Researcher: The nanobody covers a helical face of PTS lactose/cellobiose transporter subunit IIA, from Bacillota.

Target sequence: MDTYETAFTLILNAGNSKSKSLMAIEEARDFNFDEAVSLIKEAREDLKSAHQTQTELIQGEARGEKSELSLILVHAQDHLTTAMIMIDQAEEFLNIYRLLSKVIKKEDLEG

Starting nanobody: QVQLQESGGGLVQSGGSLRLSCAASRNISSIQIVGWYRQAPGNQRELVASILSDGFQIYVDSVKGRFTISRDIAENTVYLQMNSLNPEDTAVYYCKGYGNEGGTILAYWGKGTQVTVSS

Numbering is sequential along each chain, not an antibody scheme. What does that surface offer?

Modeller: The target's Tyr4, Phe8, Ile11, Leu12 and Ile72 form a hydrophobic patch, with polar Glu5, Asn16, His75 and His79 nearby. Nothing here has been made or tested; structures and binding effects are all predictions.

Researcher: Each trial mutates the incumbent, the best binder so far. Trial 1 combines L52F, Y98S, G103E and I105L. The binder's Leu52 touches the target's Ile11, Tyr98 bonds to Glu5 and covers Phe8 and Leu12, Gly103's backbone bonds to Asn16, and Ile105 meets Leu12.

Modeller: A large predicted loss, with no reliable placement of the binder. Serine cannot cover what tyrosine does, which may contribute, but four mutations share the blame.

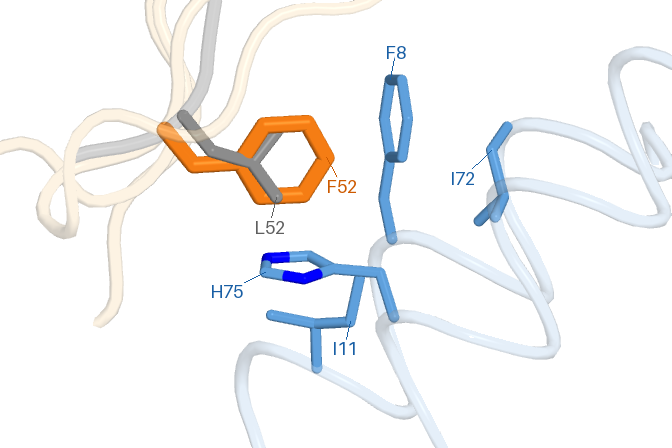
L52F near the target's Phe8, Ile11, Ile72 and His75, with the old side chain gray, the new orange and target residues blue. Dashes in these pictures mark polar contacts in a single prediction; only those that persist from model to model count as bonds in the text.

Researcher: Trial 2 is S50Q and N100H. The binder's Ser50 rests on Phe8, and its Asn100 hydrogen-bonds to Asn16.

Modeller: Predicted binding is greatly reduced, and the pose is uncertain. Both replacements are bulkier and may crowd these contacts.

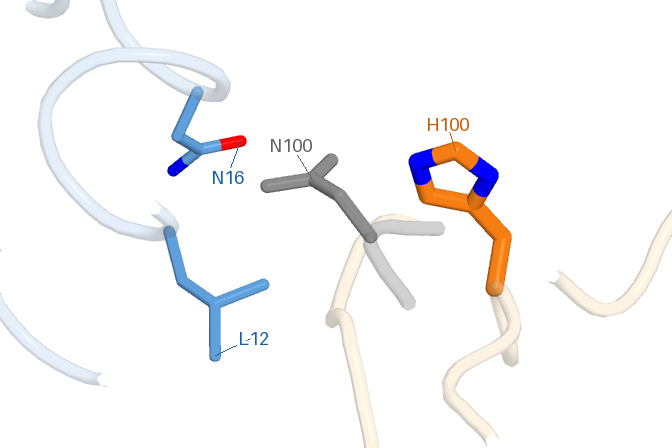
N100H, overlaid on the earlier pose, near the target's Leu12 and Asn16.

Researcher: Trial 3 brings I33Q, S50M, L52A and I58Y. Besides Ser50 on Phe8 and Leu52 on Ile11, the binder has Ile33 on Phe8 and Leu12, and Ile58 on Tyr4, Phe8 and Ile72.

Modeller: It is inferior by the score and has no dependable pose. Three mutations surround the target's Phe8, so the fit around that ring plausibly suffers.

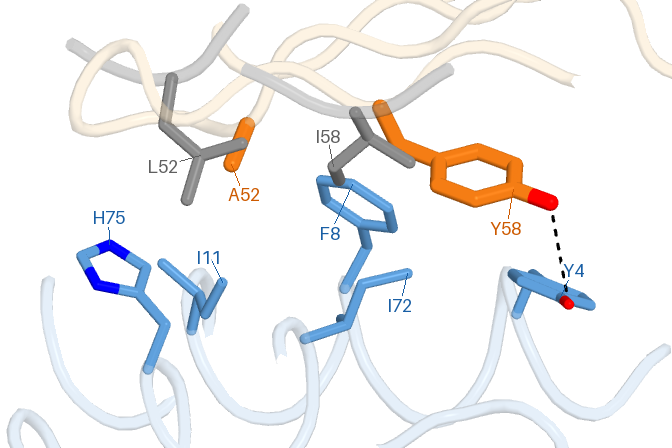
I58Y and L52A near the target's Tyr4, Phe8, Ile11 and Ile72.

Researcher: What about trial 4: I28L, I33V, L52F and G99V? The binder's Ile33 and Leu52 sit on the hydrophobic patch; Ile28 and Gly99 lack steady contacts.

Modeller: Far less likely to bind, by the model, which cannot place it confidently. Everything introduced is hydrophobic, so shape may matter as much as oiliness.

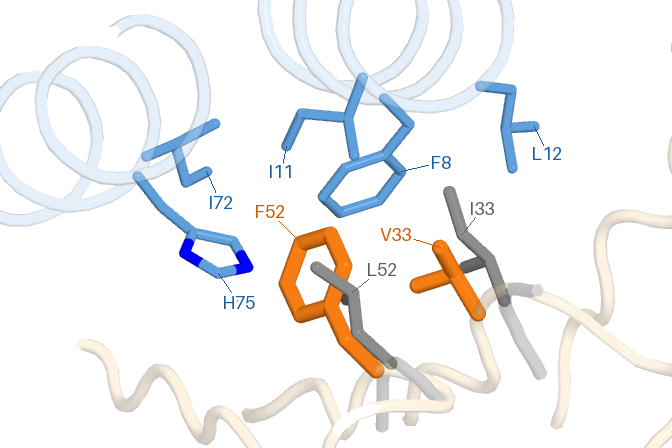
L52F and I33V near the target's Phe8, Ile11 and Leu12.

Researcher: Trial 5 pairs Q32I with G102R. The binder's Gln32 leans on Leu12, while Gly102 has no lasting contact.

Modeller: Predicted binding is essentially unchanged, so the starting design remains the incumbent. Ile32 still touches Leu12, suggesting that this contact needs no amide, and Arg102 finds no steady partner.

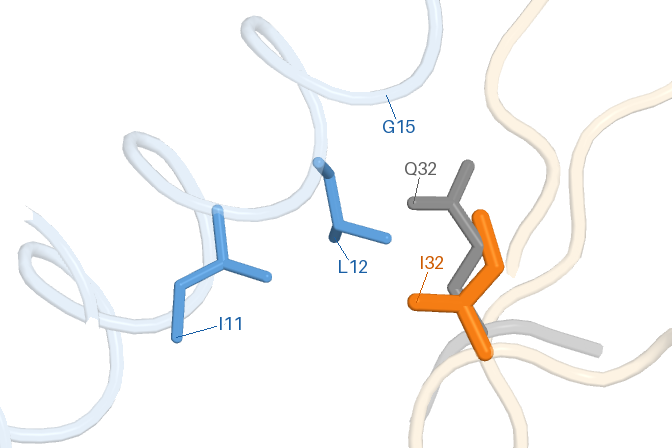
Q32I near the target's Ile11, Leu12 and Gly15.

Researcher: Trial 6 has Q32H, I33V, Y98L and I105T. All four original residues touch the target's Leu12.

Modeller: The result is a large predicted loss, without a trustworthy pose. Reshaping so much around one leucine may loosen the packing, and Leu98 lacks tyrosine's hydroxyl for Glu5. No single mutation can be blamed.

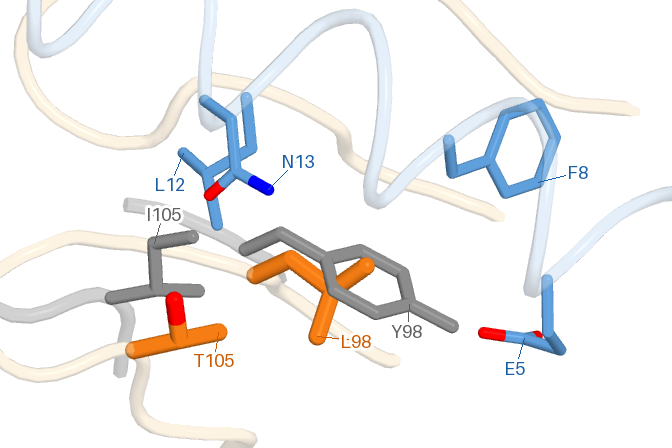
Y98L and I105T near the target's Glu5, Phe8 and Leu12.

Researcher: Trial 7 is D54Y and Y98Q. The binder's Asp54 hydrogen-bonds to His75 and His79, and Tyr98 spans Glu5, Phe8 and Leu12.

Modeller: By the score it is far inferior, and its placement is unresolved. A compact carboxylate can accept bonds from two histidines, which tyrosine probably cannot match. Losing the ring at 98 could also contribute.

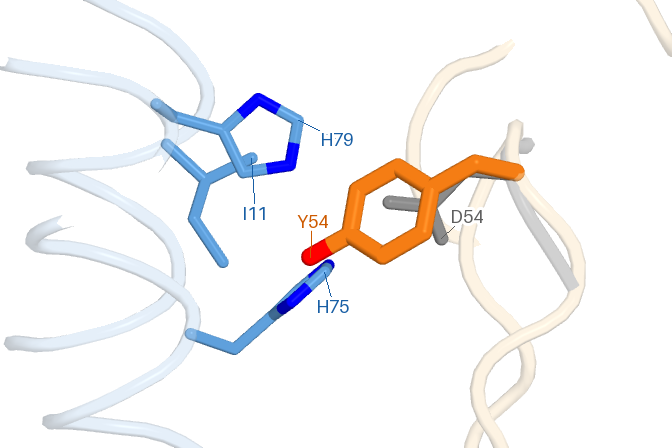
D54Y, overlaid on the earlier pose, near the target's Ile11, His75 and His79.

Researcher: Trial 8 makes I33P, S50H, G103R and I105G. The old residues cover the target's Phe8 and Leu12, with Gly103 bonding to Asn16.

Modeller: Predicted binding is sharply reduced, and no convincing pose emerges. Proline may distort CDR1, while glycine at 105 leaves no side chain for Leu12.

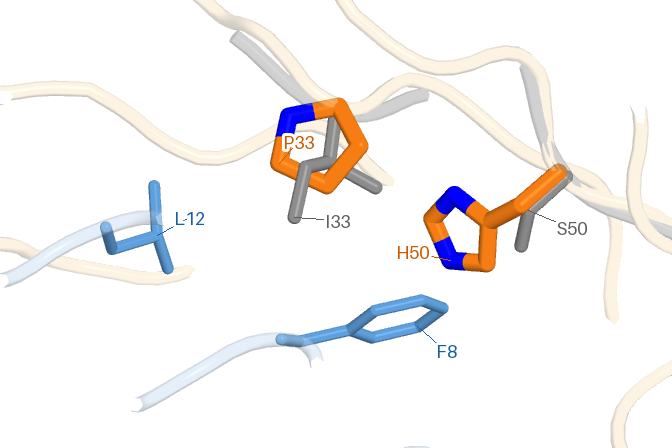
I33P and S50H, overlaid on the earlier pose, near the target's Phe8 and Leu12.

Researcher: And trial 9, with I33D, S50V, F56L and I58L? The binder's Ile33, Ser50 and Ile58 all contact Phe8, and Phe56 lies against Ile72 and His75.

Modeller: Another large predicted loss with an uncertain pose. Aspartate at 33 would put a charge against hydrophobic residues, a likely cost, though it is not isolated.

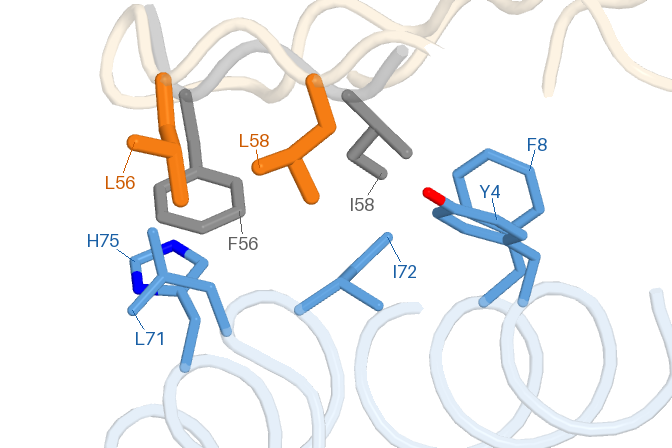
I58L and F56L near the target's Tyr4, Phe8, Ile72 and His75.

Researcher: Trial 10 combines G102R and I105T in CDR3. Gly102 has no steady partner, and Ile105 touches the target's Leu12.

Modeller: This is a predicted gain, and it becomes the incumbent. Arg102 lies against the target's Met23. Thr105 keeps Leu12 and hydrogen-bonds to Asn16, as suits a side chain with both a methyl and a hydroxyl. The binder's Asn100 packs less on Asn16 but adds a bond to Ser19, and Gly103's backbone trades Asn16 for Ser19 and Lys20. Each mutation appeared earlier in other company without a gain, so they may cooperate in reseating the loop.

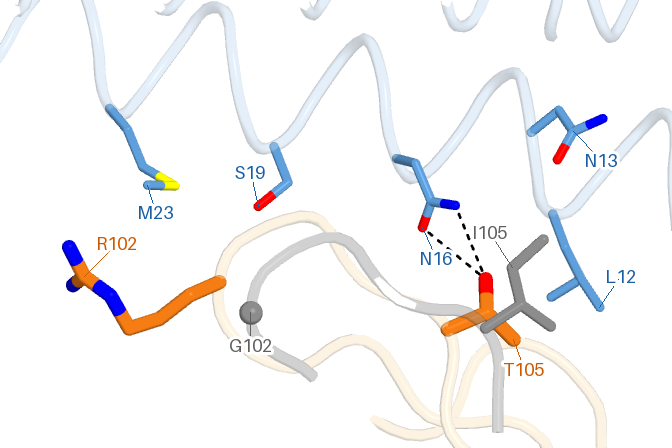
I105T and G102R near the target's Leu12, Asn16, Ser19 and Met23.

Researcher: On that incumbent, trial 11 adds I33L, S50T, Y98K and N100K. Ile33 and Tyr98 keep their starting contacts, Ser50 grazes Phe8, and Asn100 bonds to Asn16 and Ser19.

Modeller: By the model it is much less likely to bind, and it has no settled pose. Long, charged lysines probably substitute poorly for a packing ring and a short amide.

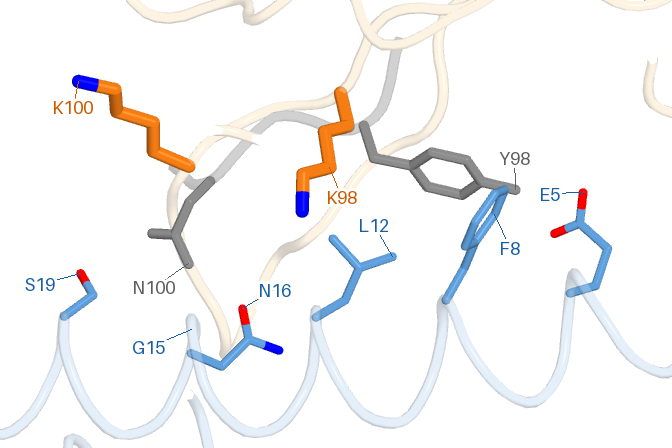
Y98K and N100K, overlaid on the earlier pose, near the target's Phe8, Leu12, Asn16 and Ser19.

Researcher: Trial 12 is I33Y, F56G, Y98M and N100Y. These binder positions hold Phe8, Leu12, Ile72 and His75, and bond to Glu5, Asn16 and Ser19.

Modeller: Far inferior by the score, again without reliable placement. Glycine removes the ring at 56, and the new tyrosines may be too large.

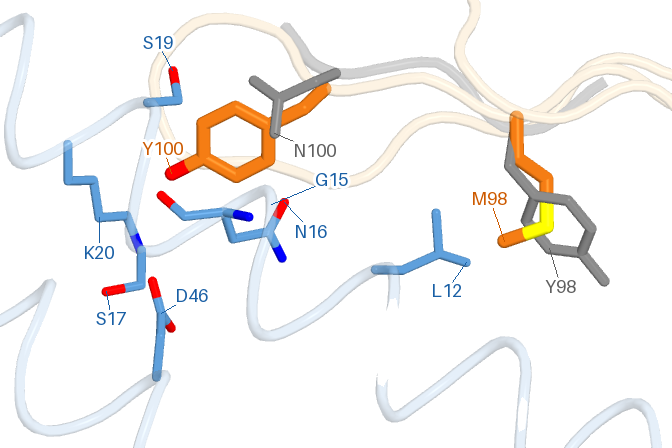
N100Y and Y98M, overlaid on the earlier pose, near the target's Leu12, Asn16 and Ser19.

Researcher: Trial 13 pairs Y59W with G103K. The binder's Tyr59 brushes Tyr4 and Glu68; Gly103's backbone bonds to Ser19 and Lys20.

Modeller: Predicted binding is greatly reduced. Trp59 only skims Glu68, and Lys103 only skims Lys20 and Glu42. Asn100 regains packing on Asn16 and Arg102's backbone bonds to Lys20, but the links from Asn100 to Ser19, Arg102 to Met23 and Thr105 to Asn16 disappear. The loop may need glycine's flexibility, though Y59W could contribute.

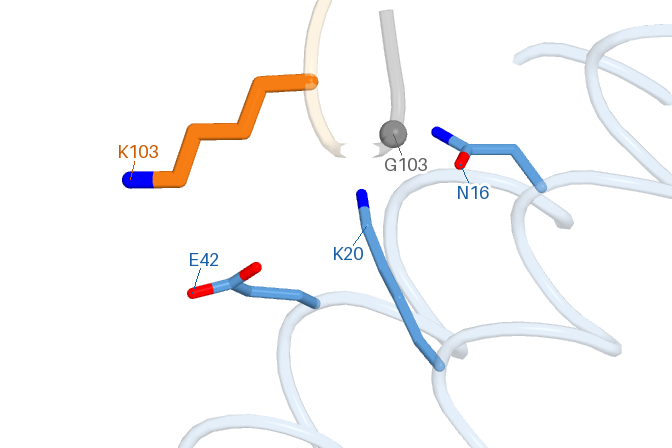
G103K, with the old binder overlaid on the new pose, near the target's Asn16, Lys20 and Glu42.

Researcher: Trial 14 makes Q32P and Q57L. Gln32 touches the target's Leu12; Gln57 has no steady contact.

Modeller: A predicted loss. Pro32 still meets Leu12 and Leu57 stays unengaged. Elsewhere, the binder's Lys64 loses a salt bridge to Glu68, Asn100 loses Ser19 and Arg102 loses Met23. The mutated residues' own contacts do not explain this.

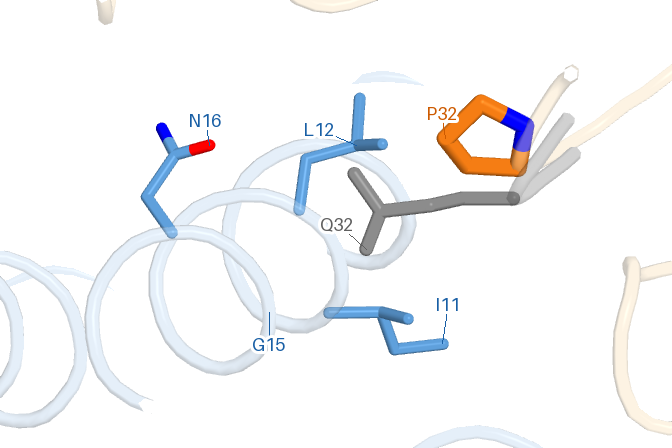
Q32P near the target's Ile11, Leu12, Gly15 and Asn16.

Researcher: Trial 15 has I33M, R102V, T104Q and T105F. Ile33 covers Phe8 and Leu12, Arg102 meets Met23, Thr104 grazes Asn16, and Thr105 engages Leu12 and Asn16.

Modeller: The predicted loss is large and the pose doubtful. Phenylalanine lacks threonine's hydroxyl and valine lacks arginine's reach, so the CDR3 contacts may unravel.

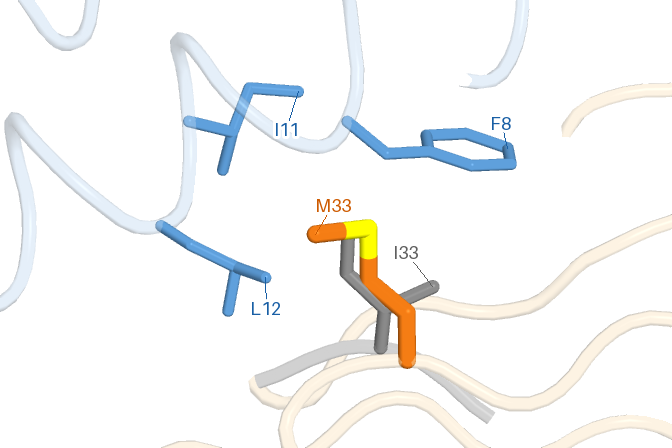
I33M near the target's Phe8, Ile11 and Leu12.

Researcher: Trial 16 combines V34I, I58V, G99V and T104K. The binder's Ile58 touches Tyr4, Phe8 and Ile72, Thr104 brushes Asn16, and Val34 and Gly99 lack steady contacts.

Modeller: It is superior by the score and replaces the incumbent. Val58 keeps Tyr4 and Ile72 but leaves Phe8. The binder's Tyr59 gains a backbone bond to Tyr4, while Lys64 loses its salt bridge. Ile34 and Val99 remain off the target, and Lys104 only grazes Asn16. The smaller valine may let the backbone approach, but credit cannot be assigned. G99V also featured in trial 4, so that loss need not have come from it.

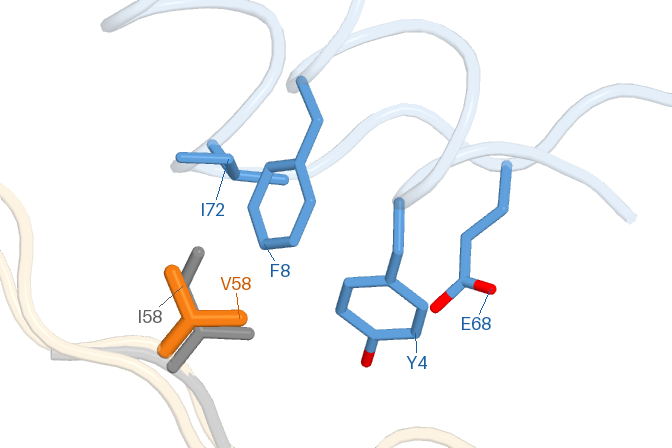
I58V near the target's Tyr4, Phe8, Glu68 and Ile72.

Researcher: Which design is best overall?

Modeller: That one, carrying V34I, I58V, G99V, G102R, T104K and I105T. Predicted binding is greatly improved over the start, though confidence in the interface is moderate.

Final nanobody: QVQLQESGGGLVQSGGSLRLSCAASRNISSIQIIGWYRQAPGNQRELVASILSDGFQVYVDSVKGRFTISRDIAENTVYLQMNSLNPEDTAVYYCKGYVNERGKTLAYWGKGTQVTVSS

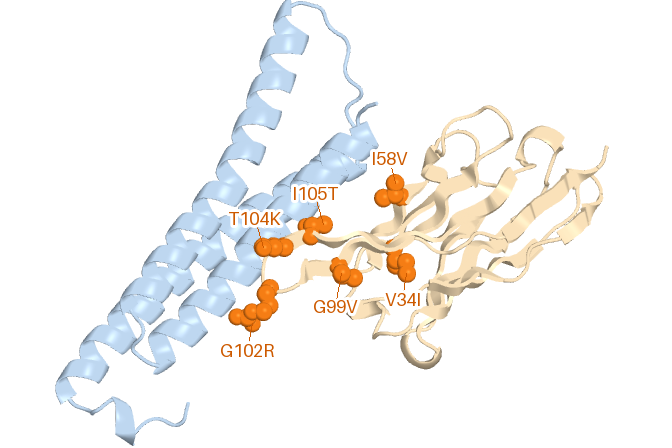
The final complex, with the target pale blue, the binder pale orange and side chains differing from the start as orange spheres.

Researcher: What does this target want from a binder?

Modeller: The predictions favor well-fitted hydrophobic side chains on its central patch: the binder's Ile33 on Phe8 and Leu12, Tyr98 on Leu12, Leu52 on Ile11, Phe56 on Leu71, Ile72 and His75, and Leu47, Val58 and Val60 around Tyr4. At the edges, they favor Asp54 for the two histidines, Asn100, Thr105 and Gly103's backbone for Asn16 and Ser19, and a long Arg102 reaching Met23.

They discourage enlarging the binder's Ser50, putting charge on the hydrophobic patch, or replacing Ile33, Tyr98, Asn100 or Gly103. Those mutations always came with others, so the individual warnings remain inferences.